Target, a helix-turn-helix transcriptional regulator from Pseudomonadota: MELLIFAHNFKQARLNAGLTQTDITKRIGISQAYVSDVERAVVDPSLTHMALLARIVGKPLHELLKPSPTLKSSPTK
Starting baseline, an antibody Fv given as VH and VL, each numbered sequentially: VH: QVQLVQSGSELKKPGASVKVSCKASEYSSMFPFINWVKQAPGQGFEWMGWIFIDLGKTTYAQGFTGRFVFSLDTSVSTAYLQISSLKAEDTATYYCANEYQQRLAYWGQGTTVTVSS VL: DVVMTQTPPSLPVNPGEPASISCRSSQSLLRALGLNFLHWYLQKPGQSPQLLIYKASNRASGVPDRFSGSGSGTDFTLKISWVEAEDVGVYFCSQGVGEPFTFGGGTKLEIK

All structures here are predicted, and every gain or loss in binding is computed from them rather than measured.

## Mutant 1: VH 32 and VL 37

Problem: Tell me whether the mutant with P to F at position 32 of VH (CDR-H1) and F to W at position 37 of VL (CDR-L1) gains or loses affinity for the target.

Solution: It is predicted to lose affinity, so the baseline stays. P32 rests on the target's R55; F32 covers R55 and G58. VL F37 packs against A17 and G18, and W37 adds N16. Meanwhile VH Y100 loses its place on G58. Perhaps the larger F32 crowds it out, but the pair cannot be separated.

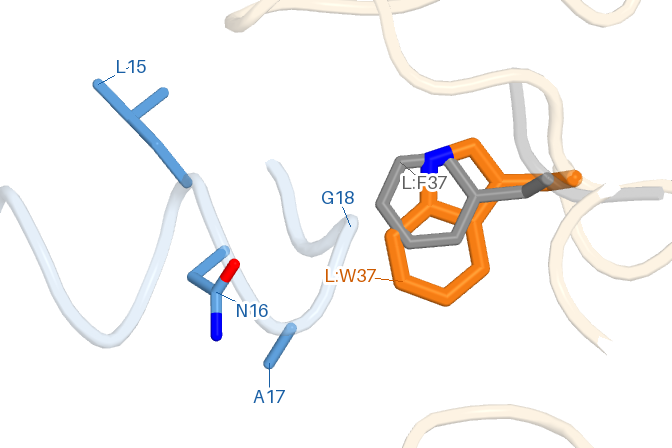
VL F to W at position 37 near the target's L15, N16, A17 and G18, with the old side chain gray, the new one orange and target residues blue. In every panel, a dashed line is a polar contact in that particular model; some don't hold up in repeat predictions, and the text doesn't count them.

## Mutant 2: VL 33 and VL 101

Problem: Could L to I at position 33 (CDR-L1) together with F to Y at position 101 (CDR-L3), both in VL, boost binding to the target?

Solution: No, the mutant is predicted to bind less well, and the baseline is kept. L33 packs on the target's L15 and N16, while I33 only grazes them. Y101 gains a hydrogen bond to R27, where F101 made slight contact. VH K57 also stops packing on R27. Isoleucine is as greasy as leucine but shaped differently, which may explain the poorer fit at position 33.

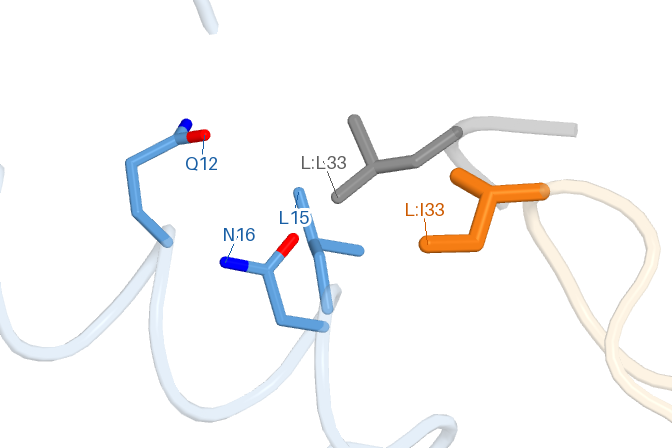
VL L to I at position 33 near the target's Q12, L15 and N16.

## Mutant 3: VH 31 and VH 103

Problem: Does changing F to E at position 31 (CDR-H1) and R to M at position 103 (CDR-H3), both in VH, reduce affinity for the target?

Solution: No, affinity is predicted to increase, and both changes enter the baseline. F31 has no steady contact with the target; E31 lightly touches R55. Position 103 has none before or after. Nearby, the backbone of VH M30 gains a hydrogen bond to R55 and Q102 packs on D23, though K57 loses its packing on R27. A negative charge near R55 plausibly helps, but the share due to M103 is unknown.

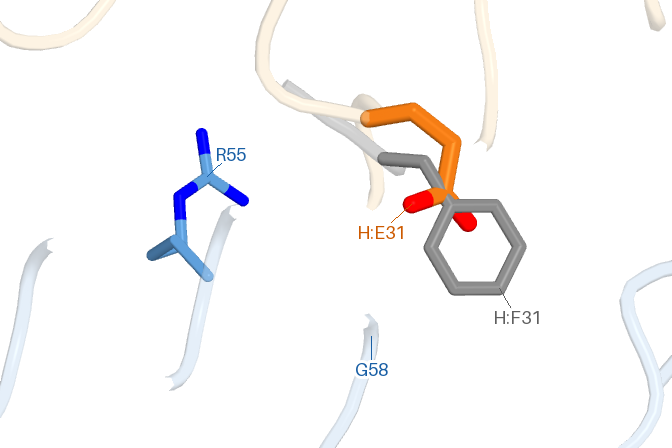
VH F to E at position 31 near the target's R55 and G58.

## Mutant 4: VH 54 and VH 102

Problem: Quick sanity check on D to K at position 54 (CDR-H2) with Q to R at position 102 (CDR-H3), both in VH: gain, loss, or wash?

Solution: Loss, and a large one by prediction; the baseline holds. D54 packs on the target's R55 and forms a salt bridge with it. K54 gives up both and only brushes L52. R102 still packs on L19 and adds G18, but loses D23 and brings a positive charge close to R27. The whole binding pose shifts. Putting positive charge beside a positively charged surface is the likely fault, though the two changes are not separated.

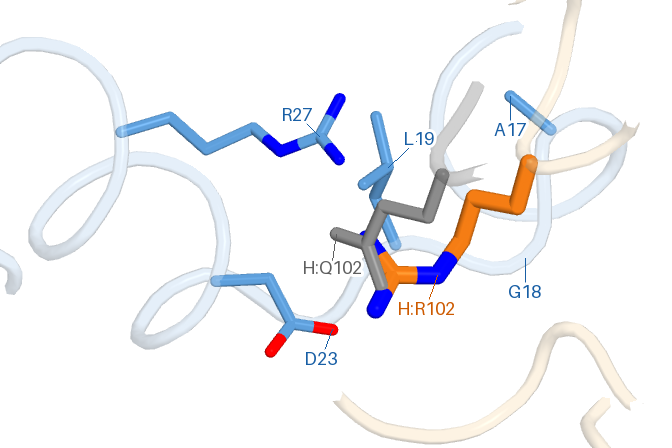
VH Q to R at position 102 near the target's A17, G18, L19, D23 and R27.

## Mutant 5: VH 32

Problem: True or false: P to R at position 32 of VH, in CDR-H1, would boost the binder's affinity for the target.

Solution: False; predicted affinity falls a long way, and the baseline is unchanged. P32 packs on the target's R55. The model cannot place R32 reliably, so its contacts are uncertain. This is a single change, so the loss belongs to it. Arginine would set a positive charge near R55, and repulsion is a reasonable guess at the cause.

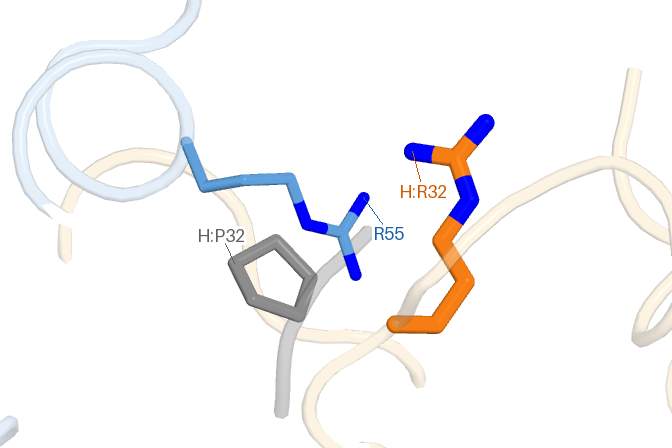
VH P to R at position 32 near the target's R55, with the mutant laid onto the earlier design's pose.

## Mutant 6: VH 99 and VL 33

Problem: Summarise the binding consequence of E to K at position 99 of VH (CDR-H3) combined with L to G at position 33 of VL (CDR-L1).

Solution: Strongly reduced binding, by prediction, so the baseline remains. VH E99 forms a salt bridge with the target's R27, and VL L33 packs on L15 and N16. Neither replacement is placed with confidence. Lysine reverses the charge facing R27 and glycine has no side chain to pack, so either could contribute.

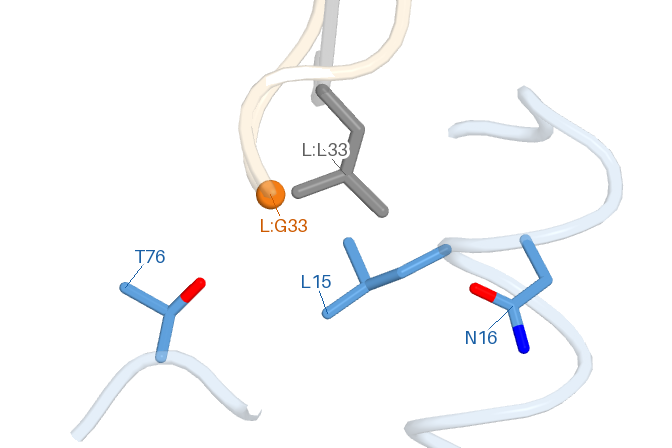
VL L to G at position 33 near the target's L15, N16 and T76.

## Mutant 7: VH 33 and VH 52

Problem: Tell me whether the mutant with F to D at position 33 (CDR-H1) and F to W at position 52 (CDR-H2), both in VH, gains or loses affinity for the target.

Solution: It is predicted to lose much of its affinity, and the baseline stands. F33 packs on the target's R27 and I56; D33 swaps that for a salt bridge with R27. W52 keeps F52's packing on I28, L52 and I56 and adds R27. Elsewhere, VH L55 comes off L52. The likeliest weakness is a charged side chain replacing a greasy one beside I56, though F52W may share the blame.

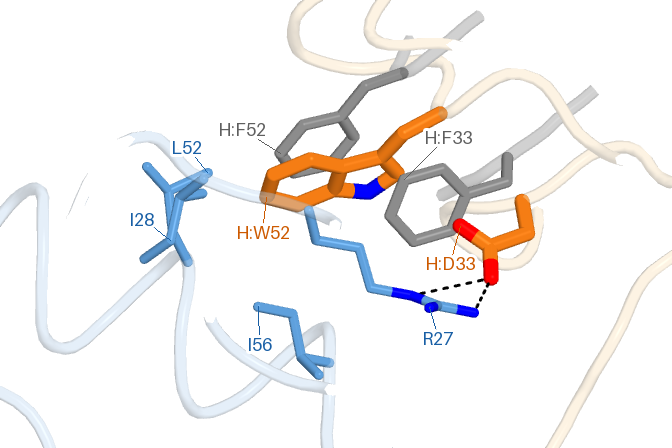
VH F to D at position 33 and F to W at position 52 near the target's R27, I28, L52 and I56.

## Mutant 8: VH 100 and VH 101

Problem: Could Y to L at position 100 and Q to L at position 101, neighbours in CDR-H3 of VH, boost binding to the target?

Solution: Yes, binding is predicted to improve, and both leucines join the baseline. Y100 merely grazes the target's G58, whereas L100 packs on P75. Q101 packs on A17 and its side chain hydrogen-bonds to the backbone of V57; L101 drops that bond but packs on both residues. Greasy side chains seem to suit this nonpolar patch, although the pair is not split.

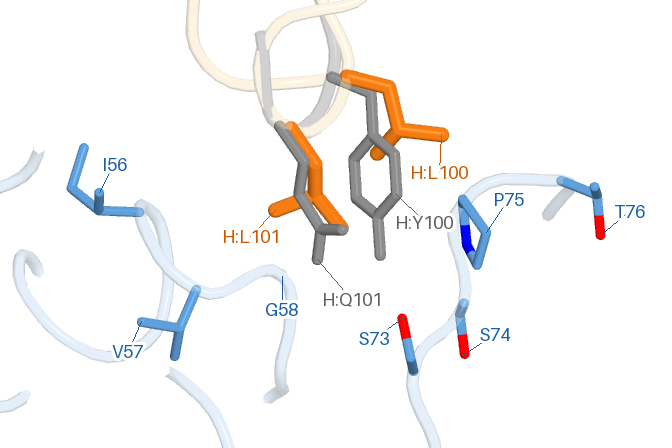
VH Y to L at position 100 and Q to L at position 101 near the target's I56, V57, G58, S73, S74, P75 and T76.

## Mutant 9: VL 32

Problem: Does A to S at position 32 of VL, in CDR-L1, reduce the binder's affinity for the target?

Solution: No, predicted affinity seems steady, and the baseline is left as it was. A32 has no lasting contact with the target, and S32 makes only a faint one with L15 and G18. The two side chains are similar in size, so a small effect is unsurprising.

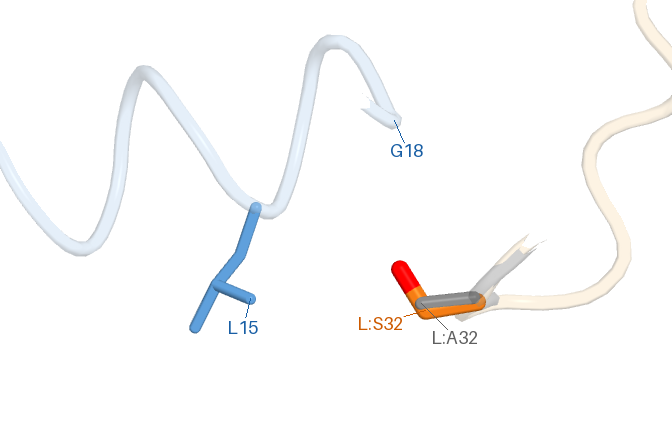
VL A to S at position 32 near the target's L15 and G18.

## Mutant 10: VL 33 and VL 35

Problem: Quick sanity check on L to T at position 33 with L to E at position 35, both in CDR-L1 of VL: gain, loss, or wash?

Solution: Loss, by prediction; the baseline is retained. L33 packs on the target's N16, while T33 moves to G18, packing there and hydrogen-bonding to its backbone. L35 lightly touches L15 through G18; E35 packs on G18 alone. VL R31 loses its own hydrogen bond to the G18 backbone. The new polar contacts may simply replace an existing one.

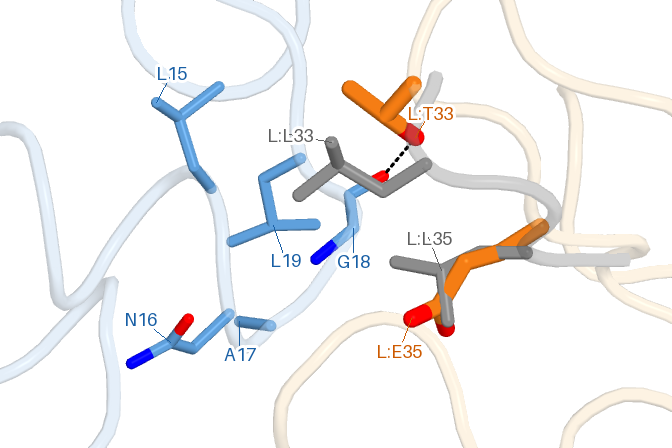
VL L to T at position 33 and L to E at position 35 near the target's L15, N16, A17, G18 and L19, with the old binder laid onto the new pose.

## Mutant 11: VH 29 and VL 101

Problem: True or false: S to L at position 29 of VH (CDR-H1) plus F to Y at position 101 of VL (CDR-L3) would boost the binder's affinity for the target.

Solution: False; affinity is predicted to stay about level, and the baseline does not move. Position 29 has no steady contact with the target in either form. Y101 turns a slight touch on R27 into a hydrogen bond. That bond may add little because VH E99 already engages R27.

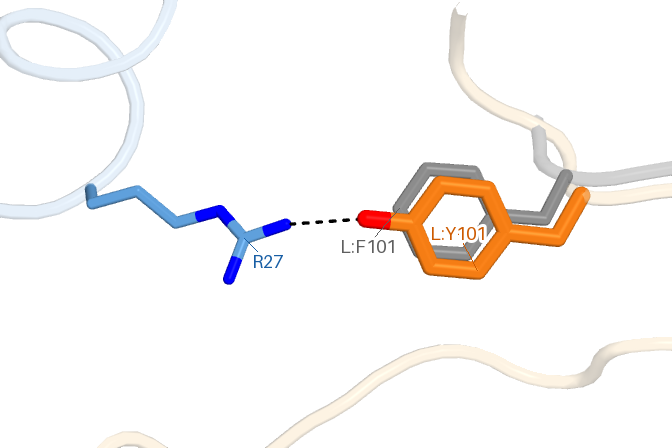
VL F to Y at position 101 near the target's R27.

## Mutant 12: VH 105

Problem: Summarise the binding consequence of A to L at position 105 of VH, in CDR-H3.

Solution: Enhanced binding, by prediction, and L105 enters the baseline. Neither A105 nor L105 contacts the target steadily, so any benefit is indirect. Around it, VH W50 now packs on the target's K26, L55 on I28 and L100 on G58, while VL E99 loses its salt bridge with R27. The bulkier leucine may help position the loops, but the contacts do not prove it.

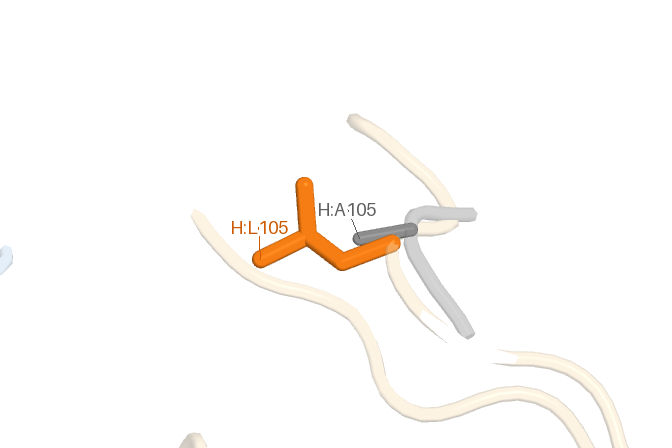
VH A to L at position 105, with no target residue close enough to be drawn.

## Mutant 13: VH 57 and VH 100

Problem: Tell me whether the mutant with K to S at position 57 (CDR-H2) and L to V at position 100 (CDR-H3), both in VH, gains or loses affinity for the target.

Solution: It is predicted to lose affinity, leaving the baseline in place. The K57 side chain hydrogen-bonds to the backbone of the target's K26 and packs on R27 and I28; S57 only skims R27. L100 packs on G58, but V100 has no steady contact. VL E99 regains its salt bridge with R27, evidently without making up the difference. Both new side chains are shorter, which probably costs reach.

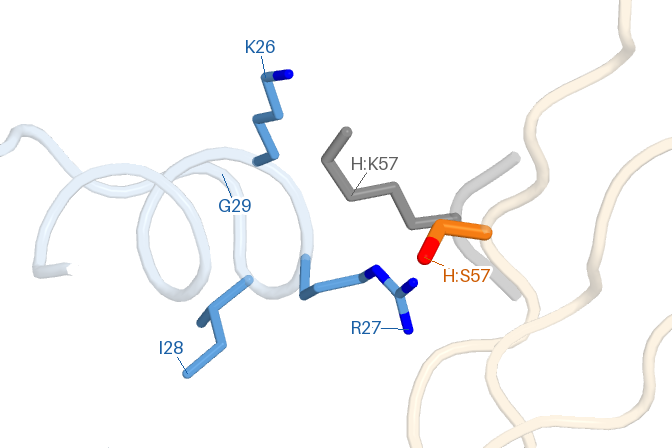
VH K to S at position 57 near the target's K26, R27, I28 and G29.

## Mutant 14: VH 53 and VH 57

Problem: Could I to E at position 53 and K to L at position 57, both in CDR-H2 of VH, boost binding to the target?

Solution: No, binding is predicted to drop sharply, and the baseline survives. E53 gains a salt bridge with the target's R55, which I53 only touched. L57, however, loses K57's hydrogen bond to the K26 backbone and most of its packing on R27 and I28. Leucine's side chain cannot hydrogen-bond, a probable part of the loss, though E53 is not cleared.

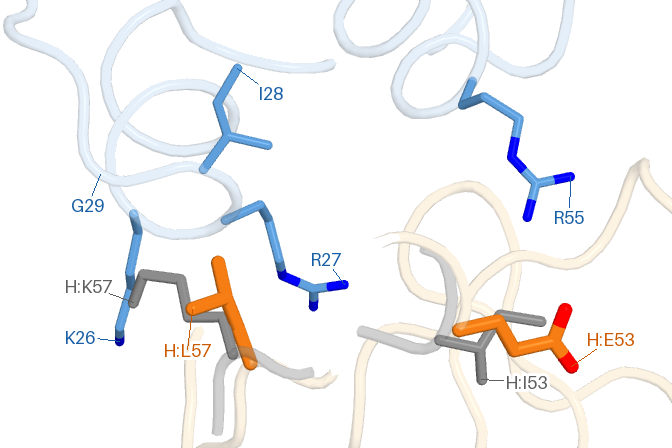
VH I to E at position 53 and K to L at position 57 near the target's K26, R27, I28, G29 and R55.

## Mutant 15: VH 33 and VH 101

Problem: Does changing F to W at position 33 (CDR-H1) and L to Q at position 101 (CDR-H3), both in VH, reduce affinity for the target?

Solution: Yes, and the predicted decrease is large; the baseline is kept. W33 holds F33's packing on the target's R27 and I56, adds I28, and hydrogen-bonds to the R27 backbone. Q101 gains hydrogen bonds to S73 and the V57 backbone but no longer packs on V57. VH L55 comes away from I28 and L52, and W50 from K26. Tryptophan's extra bulk may disturb these neighbours.

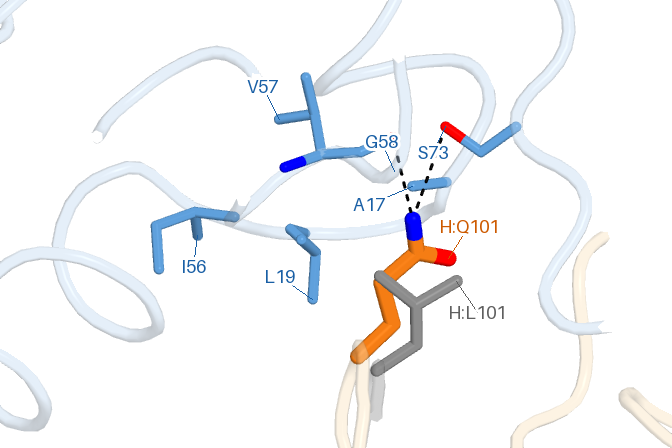
VH L to Q at position 101 near the target's A17, L19, I56, V57, G58 and S73.

## Mutant 16: VH 53 and VL 37

Problem: Quick sanity check on I to Y at position 53 of VH (CDR-H2) with F to Y at position 37 of VL (CDR-L1): gain, loss, or wash?

Solution: Loss, again large by prediction, and the baseline is untouched. VH I53's light touch on the target's R55 disappears. VL F37 packs on G18 and L19; Y37 keeps G18, drops L19 and hydrogen-bonds to the backbone of A17 and G18. VH W50 and L55 also lose K26 and I28. These contacts do not clearly explain so big a fall.

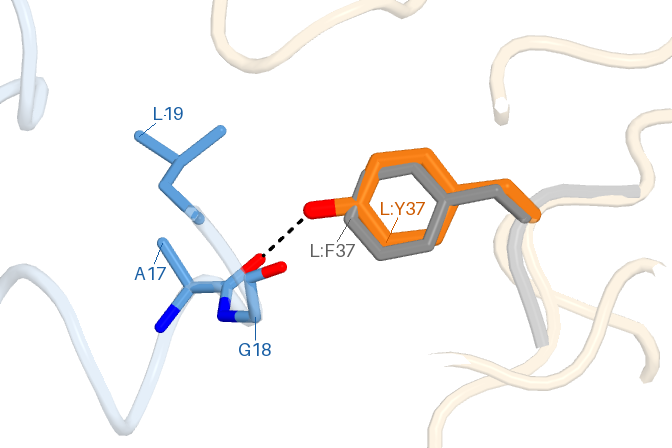
VL F to Y at position 37 near the target's A17, G18 and L19.

## Mutant 17: VH 31 and VH 101

Problem: True or false: E to F at position 31 (CDR-H1) with L to Q at position 101 (CDR-H3), both in VH, would boost the binder's affinity for the target.

Solution: False; predicted affinity goes down, and the baseline stays. F31 touches the target's R55 as lightly as E31 did, but without the negative charge. Q101 keeps A17 and trades packing on V57 for a hydrogen bond to its backbone. VH F52 and L55 lose I28. Losing the charge that complements R55 may matter, but the changes came together.

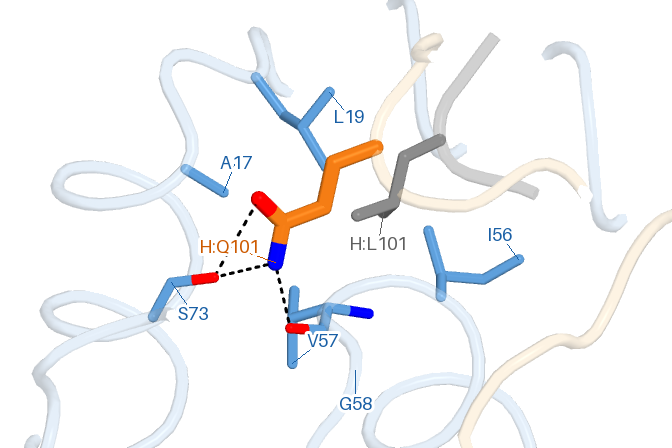
VH L to Q at position 101 near the target's A17, L19, I56, V57, G58 and S73.

## What this target wants

The overall best is the baseline set by mutant 12, carrying F31E, Y100L, Q101L, R103M and A105L in VH. It is predicted to bind far better than the start: VH: QVQLVQSGSELKKPGASVKVSCKASEYSSMEPFINWVKQAPGQGFEWMGWIFIDLGKTTYAQGFTGRFVFSLDTSVSTAYLQISSLKAEDTATYYCANELLQMLLYWGQGTTVTVSS VL: DVVMTQTPPSLPVNPGEPASISCRSSQSLLRALGLNFLHWYLQKPGQSPQLLIYKASNRASGVPDRFSGSGSGTDFTLKISWVEAEDVGVYFCSQGVGEPFTFGGGTKLEIK

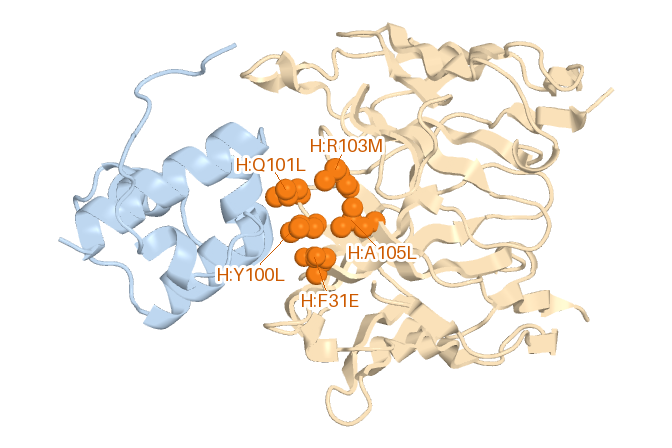
The whole final complex, target pale blue and binder pale orange, with the side chains that differ from the start as orange spheres.

The predictions favor a greasy VH surface against the target's I28, L52 and I56, built from F33, F52 and L55. Both replacements tried at position 33 came in pairs that lost heavily. Leucines at VH 100 and 101 appear to suit the patch around A17, V57 and G58.

Around that core, the predictions favor acids facing the target's arginines: D54 and probably E31 toward R55, and VH E99 toward R27. Added positive charge is best avoided here; R32 alone was costly. VH K57 is the useful exception, reaching the K26 backbone, and both pairs that replaced it lost.

In VL, F37 and L33 are better left alone, since every pair altering them lost, while position 32 tolerates serine. R31, never changed, bonds to G18 and D23. Finally, a new salt bridge or hydrogen bond is no guarantee of gain: several mutants acquired one and were still predicted to bind worse.